Editing a minibinder against the Sigma D regulator

The target was the Sigma D regulator from the Alteromonas/Salinimonas group.

Target sequence: MLNKLEQLQDKWGGHSATIDHWLQARQQLLIQYCELIGLRQTAPCLPEQHQVTQFCNLLMDYLSAGHFEVYDILVSDDNRGTALKHDVYPQLARITDEALSFNDAFATELQVADSSRFDQQLAALGETLEDRFALEDRLINHMLEQHGAQSIQQAQQAKTD

Starting binder sequence: DEDQKEALKEFEQIIEDAIEGDPDNPELRERINAVLKKFEEFDDHIKVLLKLLIRFALRGSSKNPEKVDRYFAIAKQEIQ

The two are predicted to dock like this:
Amino acid sequence: MLNKLEQLQDKWGGHSATIDHWLQARQQLLIQYCELIGLRQTAPCLPEQHQVTQFCNLLMDYLSAGHFEVYDILVSDDNRGTALKHDVYPQLARITDEALSFNDAFATELQVADSSRFDQQLAALGETLEDRFALEDRLINHMLEQHGAQSIQQAQQAKTD
Amino acid sequence: DEDQKEALKEFEQIIEDAIEGDPDNPELRERINAVLKKFEEFDDHIKVLLKLLIRFALRGSSKNPEKVDRYFAIAKQEIQ
Repeated sequence: MLNKLEQLQDKWGGHSATIDHWLQARQQLLIQYCELIGLRQTAPCLPEQHQVTQFCNLLMDYLSAGHFEVYDILVSDDNRGTALKHDVYPQLARITDEALSFNDAFATELQVADSSRFDQQLAALGETLEDRFALEDRLINHMLEQHGAQSIQQAQQAKTD
Repeated sequence: DEDQKEALKEFEQIIEDAIEGDPDNPELRERINAVLKKFEEFDDHIKVLLKLLIRFALRGSSKNPEKVDRYFAIAKQEIQ
């Protein structure tokens, strides 16, 4: 009985570091977004270029980790996982295109003439990120439900034996 | 199919030039736009992978050349 639980934890543990690092990156992305928004609300001038560039770099890293490393881990290879993938991945791709537009506009050079456009696009990006996190949370919840169902099944089987 | 093979070879060269070269080079940027048009009929998921990879490489990815190589291998596998 205990060896089966350890084997399940080992299989899960093979991906936990990747998912944990990705979720830590999400937290750091949110912290830097809030810092940029707070600066714009309290200061009449644009943020320093290096702050915007650093945020954009973190944004690109987060999106890349999701698309290249994480999403396929979260989605099971069955009918339910395939349906979830078909529903969610096109929406994630569209949202990524919007984030790419922000990066392309501001990551290298932010000009004074861009102040109003930057504020509008920074606010819109926040709403876009909320939508993205909700879609990603659907993938996370799918994985957690799959893991939880397997654990409950094995505990129930052990009781009847 | 040979057109796709040629586009992939051009994309690979662009990624190498982006890693080693000046990311602000306007000729490099024009090459990027041209090759992305050749991929417009690809699935949206694949197109996003290619778009992200380009920006990752252009950022001066000398800090993470191994990650660029790994992501490019993943993108090539998804195209096939």

All structures and binding outcomes described here came from prediction, and none from measurement.

The first candidate, L52R/L53I/R70P/Y71K, was predicted to be very harmful, and the starting design remained the running best. The binder's L52, on helix 3, had rested against target L63, H67 and T96, while its Y71, on helix 4, had lain against target S64, F68 and E69. The edited binder could not be placed reliably. Charges at two packing positions and a proline within a helix were all plausible causes.

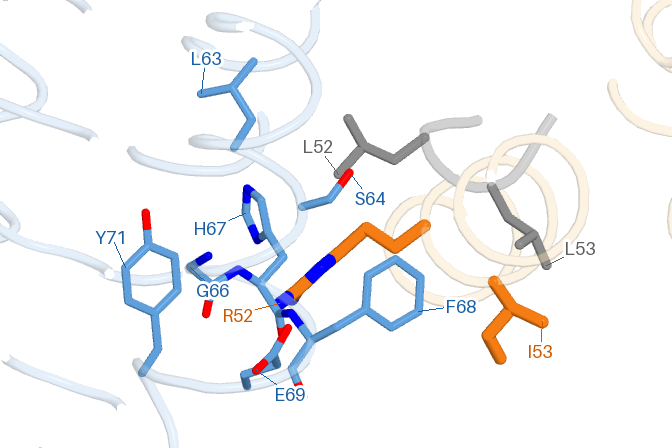
L52R and L53I, overlaid on the earlier pose near target L63, H67 and F68, with old side chains gray, new ones orange and target residues blue. Only one of the repeated predictions is pictured each time, with dashes for its possible hydrogen bonds; some don't hold up in repeat predictions, and the text doesn't count them.

With R59E, the modelled interaction became much weaker. The binder's arginine, on helix 3, had formed a salt bridge with target D61 and a hydrogen bond to the backbone of target N57. Glutamate kept neither and only grazed target N103, while binder L52 lost contact with target L63. A negative charge near D61 was probably unwelcome.

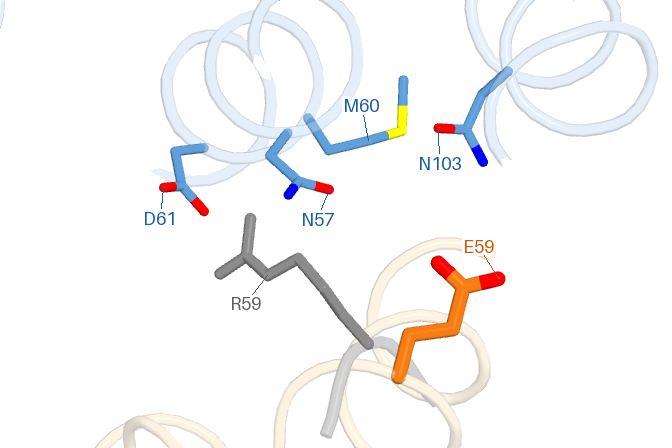
R59E with target N57, M60, D61 and N103.

L49M was predicted to be helpful and became the running best. At this helix 3 position, methionine lay against target H67 and F68, just as leucine had. The differences appeared elsewhere: binder H45 gained packing and a hydrogen bond with target H67, and binder R59 gained a hydrogen bond to target N57. The flexible, unbranched methionine may have let the helix settle more comfortably.

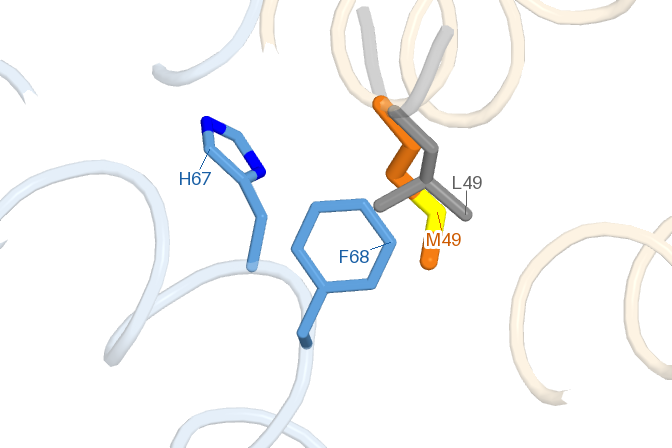
L49M with target H67 and F68.

The predicted effect of L52Y was strongly negative. The binder's leucine had fitted among target L63, H67, F68 and T96. Tyrosine kept L63 and T96 but exchanged the two rings for M60, S64 and L100, and binder M49 also came away from target H67. A new salt bridge from binder K67 to target D61 did not compensate. The site seemed to accommodate leucine better than a long aromatic side chain.

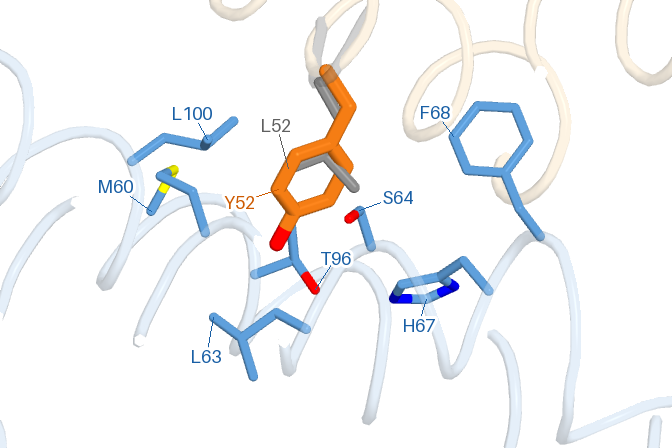
L52Y with target M60, L63, S64, H67, F68, T96 and L100.

D44E/H45W was predicted to be harmless, though no improvement, and was not kept. Near the start of helix 3, tryptophan gave up the histidine's hydrogen bond to target H67 but spread its packing from H67 and Y89 to the target's Y71, L92 and A93. Binder E44 approached the like charge of target D97, and binder V48 and L52 lost contact with target H67 and F68, respectively. Gains and losses apparently cancelled.

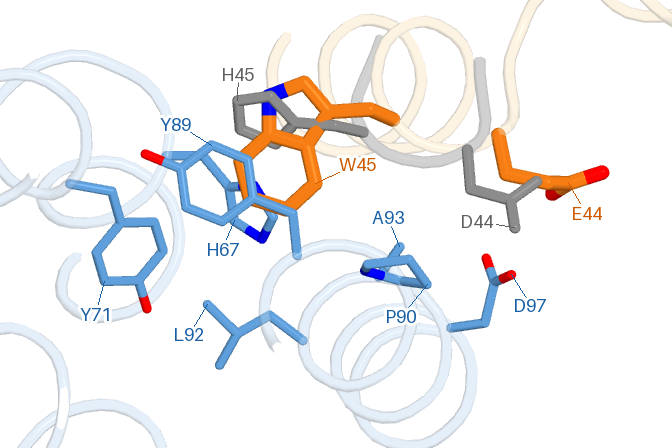
D44E and H45W with target H67, Y71, Y89, L92, A93 and D97.

Y71I was far inferior by the score. The binder's tyrosine had covered target S64, F68 and E69 and hydrogen-bonded to E69, whereas isoleucine reached only F68. Binder H45 also lost its hydrogen bond to target H67, and binder M49 its packing there. Hydrophobicity alone appeared insufficient at a position where a broad ring with a polar group could span several residues.

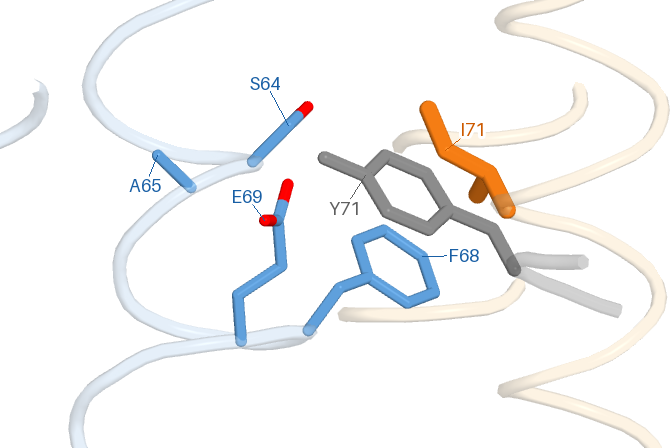
Y71I with target S64, F68 and E69.

A75L/E78K strengthened the modelled interaction and was carried forward as the running best. Both edits lay on helix 4. The binder's E78 had sat near the like charge of target D72, and lysine turned that pairing into a salt bridge, although it also neared target K85. Binder L75, like the alanine before it, only brushed target F68, and some packing along helix 3 was lost. The charge reversal was the more evident explanation, but neither edit was tested alone.

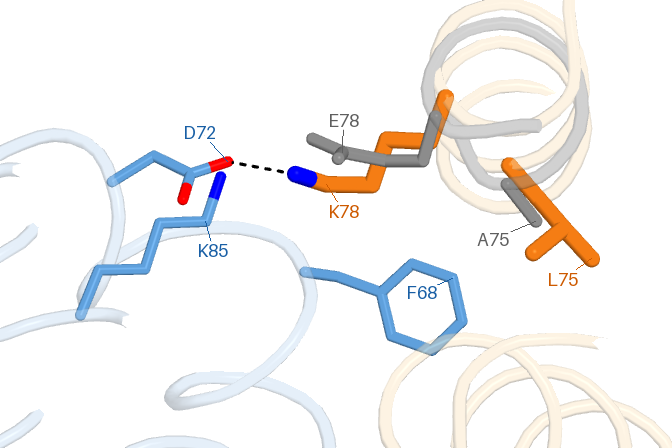
A75L and E78K with target F68, D72 and K85.

R59Y/S62N/R70E/Y71W left the modelled interaction about as strong as before and was not adopted. The binder's W71 reproduced the tyrosine's contacts, including the hydrogen bond to target E69. Binder Y59 and E70 surrendered the salt bridges to target D61 and E69, though binder K67 took up the latter. Loop position 62 made no lasting contact before or after. The two arginines thus seemed dispensable in this combination.

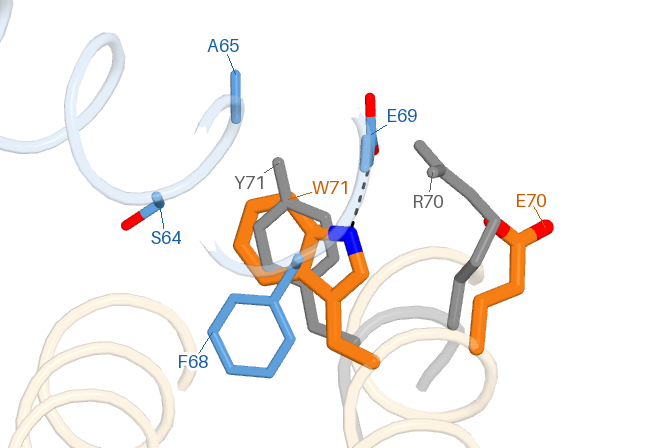
R70E and Y71W with target S64, F68 and E69.

L52A/L53N/S62L/Y71L was predicted to be severely harmful. No dependable placement emerged, so there were no new contacts to examine. Alanine removed most of the binder side chain that had met target L63, H67 and T96, and leucine removed the ring that had covered target S64, F68 and E69. Weakening both packing sites was a likely cause, although the edits at 53 and 62 could have contributed.

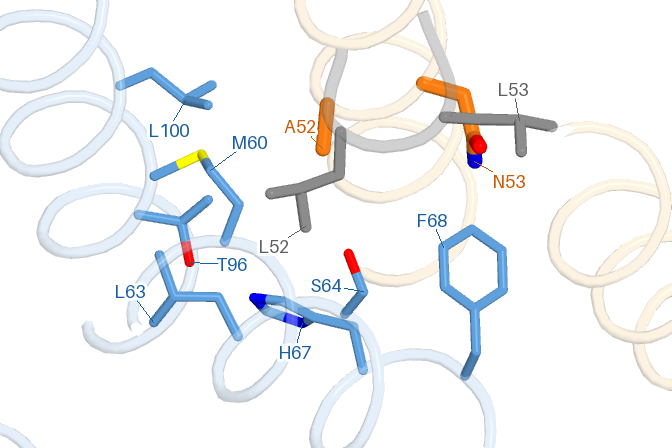
L52A and L53N with target L63, S64, H67, F68 and T96.

For V48L/L52A/L53F/F56E, all on helix 3, the predicted effect was negative by a wide margin. Binder L48 added target H67 to the valine's contacts with A93 and T96, but A52 lost the leucine's packing and scarcely reached target L100. Binder F53 remained marginal to target F68, while E56 brought a negative charge beside target D61. Binder R59 also lost its hydrogen bond to the backbone of target N57. Lost packing and charge repulsion may both have mattered.

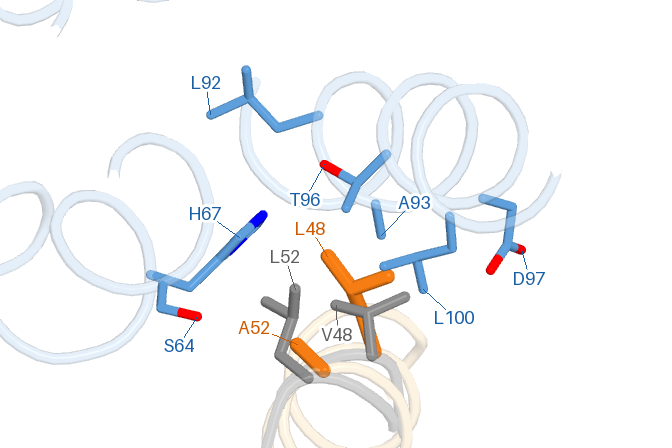
V48L and L52A with target H67, A93, T96 and L100.

N33E was predicted to be harmless but offered no gain, and the running best stood. This binder position on helix 2 made no sustained contact with the target as either asparagine or glutamate, consistent with the added charge making little difference.

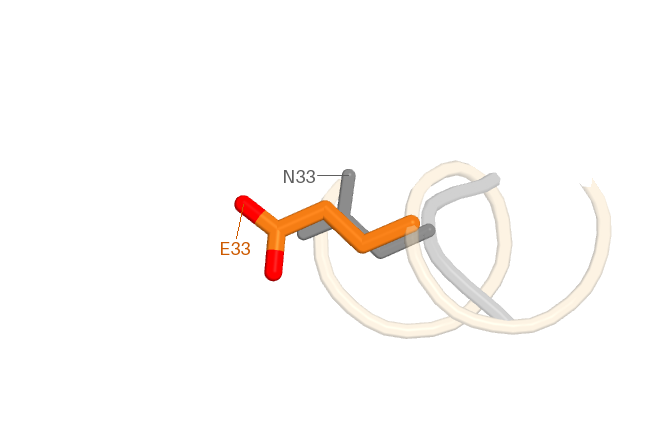
N33E, with no target residue near enough to be drawn.

H45W on its own was about level with the running best by the score and was not retained. The binder's tryptophan again lay against target H67, Y71, Y89, L92 and A93, at the cost of the hydrogen bond to H67. The site had room for a larger ring, but the extra packing seemed only to offset the lost polar contact.

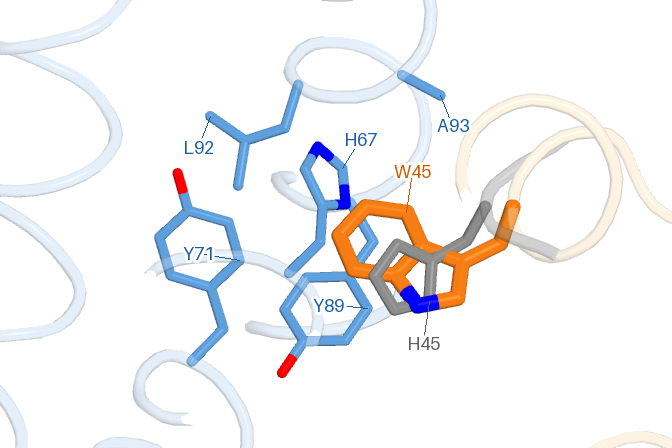
H45W with target H67, Y71, Y89, L92 and A93.

The predicted effect of F11L/I19S/H45Y/S61N was neutral, and these edits were set aside. The binder's Y45 preserved the hydrogen bond to target H67 and the packing on H67 and Y89, and added A93. Binder positions 11 and 19 on helix 1, and 61 in a loop, had no persistent target contacts in either form. Position 45 appeared to accept several kinds of ring.

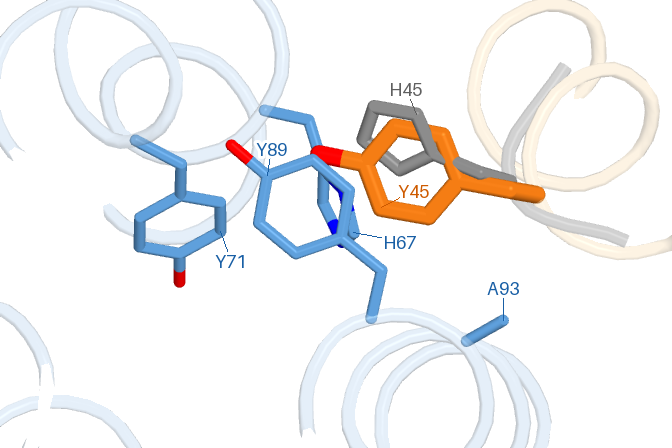
H45Y with target H67, Y71, Y89 and A93.

V48I/M49L/R55T/Y71E weakened the modelled interaction. On helix 3, binder T55 lost the arginine's salt bridge to target D104 and its packing on L100, touching M60 instead. Binder E71 kept target F68 and hydrogen-bonded to S64 but no longer engaged E69, while M49L undid an earlier gain. Binder I48 extended to target H67 and D97, and binder L52 and L53 gained packing on target F68, but these additions were apparently outweighed. No single edit could be blamed.

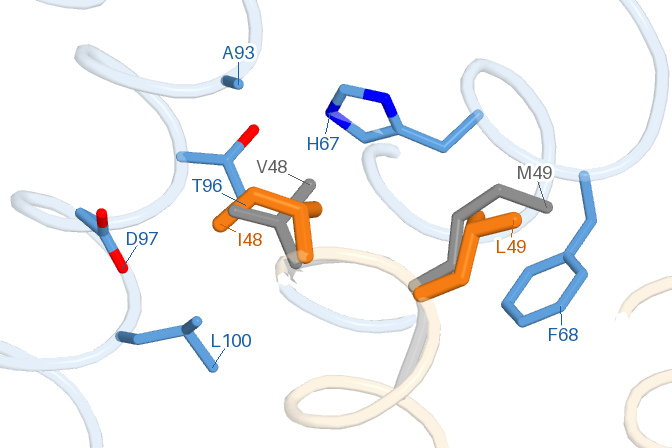
V48I and M49L with target H67, F68, A93, T96 and D97.

K5E/D44E/H45W/R59F was superior by the score and became the running best. The binder's F59 gave up the salt bridge to target D61, retained a backbone hydrogen bond with target N57 and packed against target N103, A107 and T108. Binder loop residues P23 and D24 also reached T108, through packing and a hydrogen bond, respectively. Binder W45 made its familiar broad contact, while E5 and E44 had no stable target partner. Since H45W had been neutral alone and with D44E, the new patch around F59 was a plausible source of the gain, but R59F was never isolated.

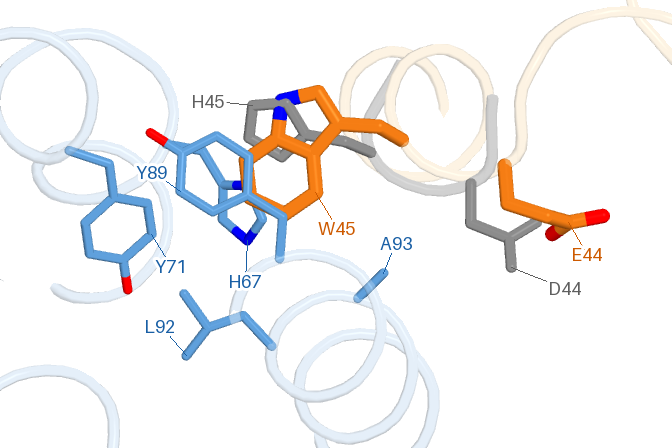
D44E and H45W with target H67, Y71, Y89, L92 and A93.

K78S was predicted to be harmless, without benefit, so the lysine stayed. Serine lost the salt bridge to target D72; meanwhile binder L75 gained packing on target F68 and binder M49 lost target H67. This suggested that the salt bridge mattered little, and that the earlier gain might have come from removing the glutamate or from A75L.

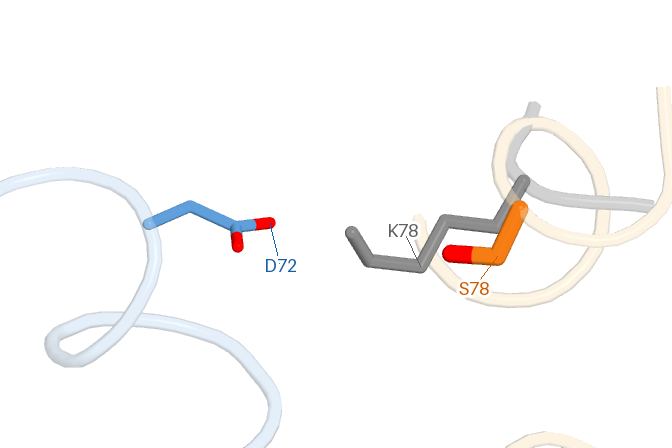
K78S with target D72.

S61N left the modelled interaction essentially unchanged and was not carried forward. In the loop after helix 3, the binder's asparagine kept the serine's backbone hydrogen bond with target D61 and added packing against target N57 and L58. Binder F59 lost its backbone hydrogen bond with N57, perhaps balancing the gain.

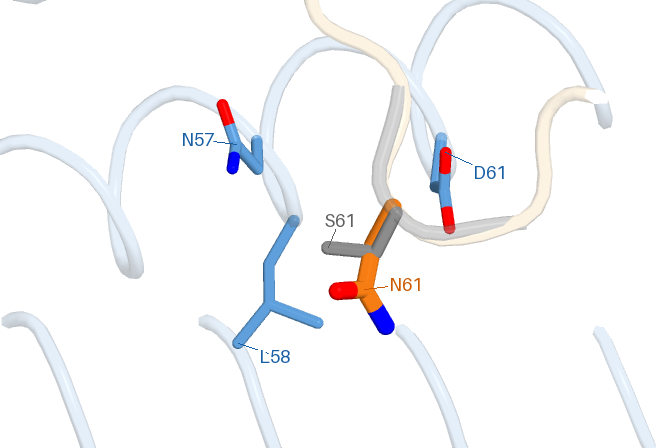
S61N with target N57, L58 and D61.

The best design overall carried K5E/D44E/H45W/L49M/R59F/A75L/E78K. It was far superior to the starting design by the score, and its interface was predicted with confidence.

Final binder sequence: DEDQEEALKEFEQIIEDAIEGDPDNPELRERINAVLKKFEEFDEWIKVMLKLLIRFALFGSSKNPEKVDRYFAILKQKIQ

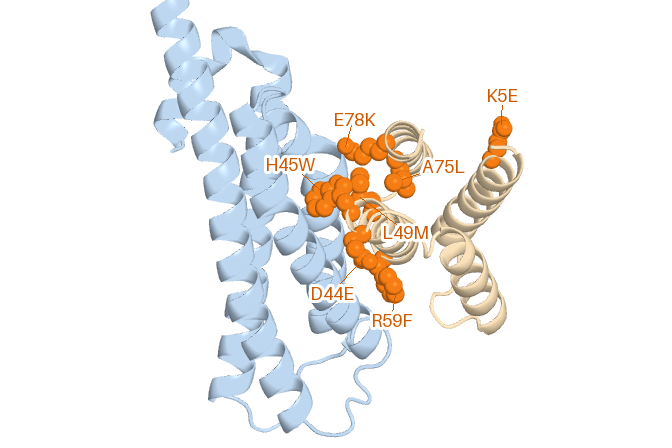
The whole final complex, with the target pale blue, the binder pale orange and the side chains that differ from the start as orange spheres.

The predictions favored a binder that covered the target surface around L63, S64, H67 and F68 with side chains from helices 3 and 4. Leucine was preferred at binder position 52 and methionine at 49. Binder position 71 suited an aromatic residue able to hydrogen-bond to target E69, either tyrosine or, in one combination, tryptophan. Binder position 45 accepted histidine, tyrosine or tryptophan against target H67 and Y89, and V48 sat beside it on target A93 and T96.

Around this core, the best design paired binder K51 with target D97 and binder R55 with target D104, though neither pair was tested alone. It placed phenylalanine at binder position 59 against target N103, A107 and T108, and either lysine or serine served at 78. The predictions argued against tyrosine at 52, isoleucine at 71 and glutamate at 59. Less certainly, because the edits came in groups, they disfavored alanine or arginine at 52, other non-aromatic residues at 71, and acidic side chains at 56 or 78, facing target D61 and D72.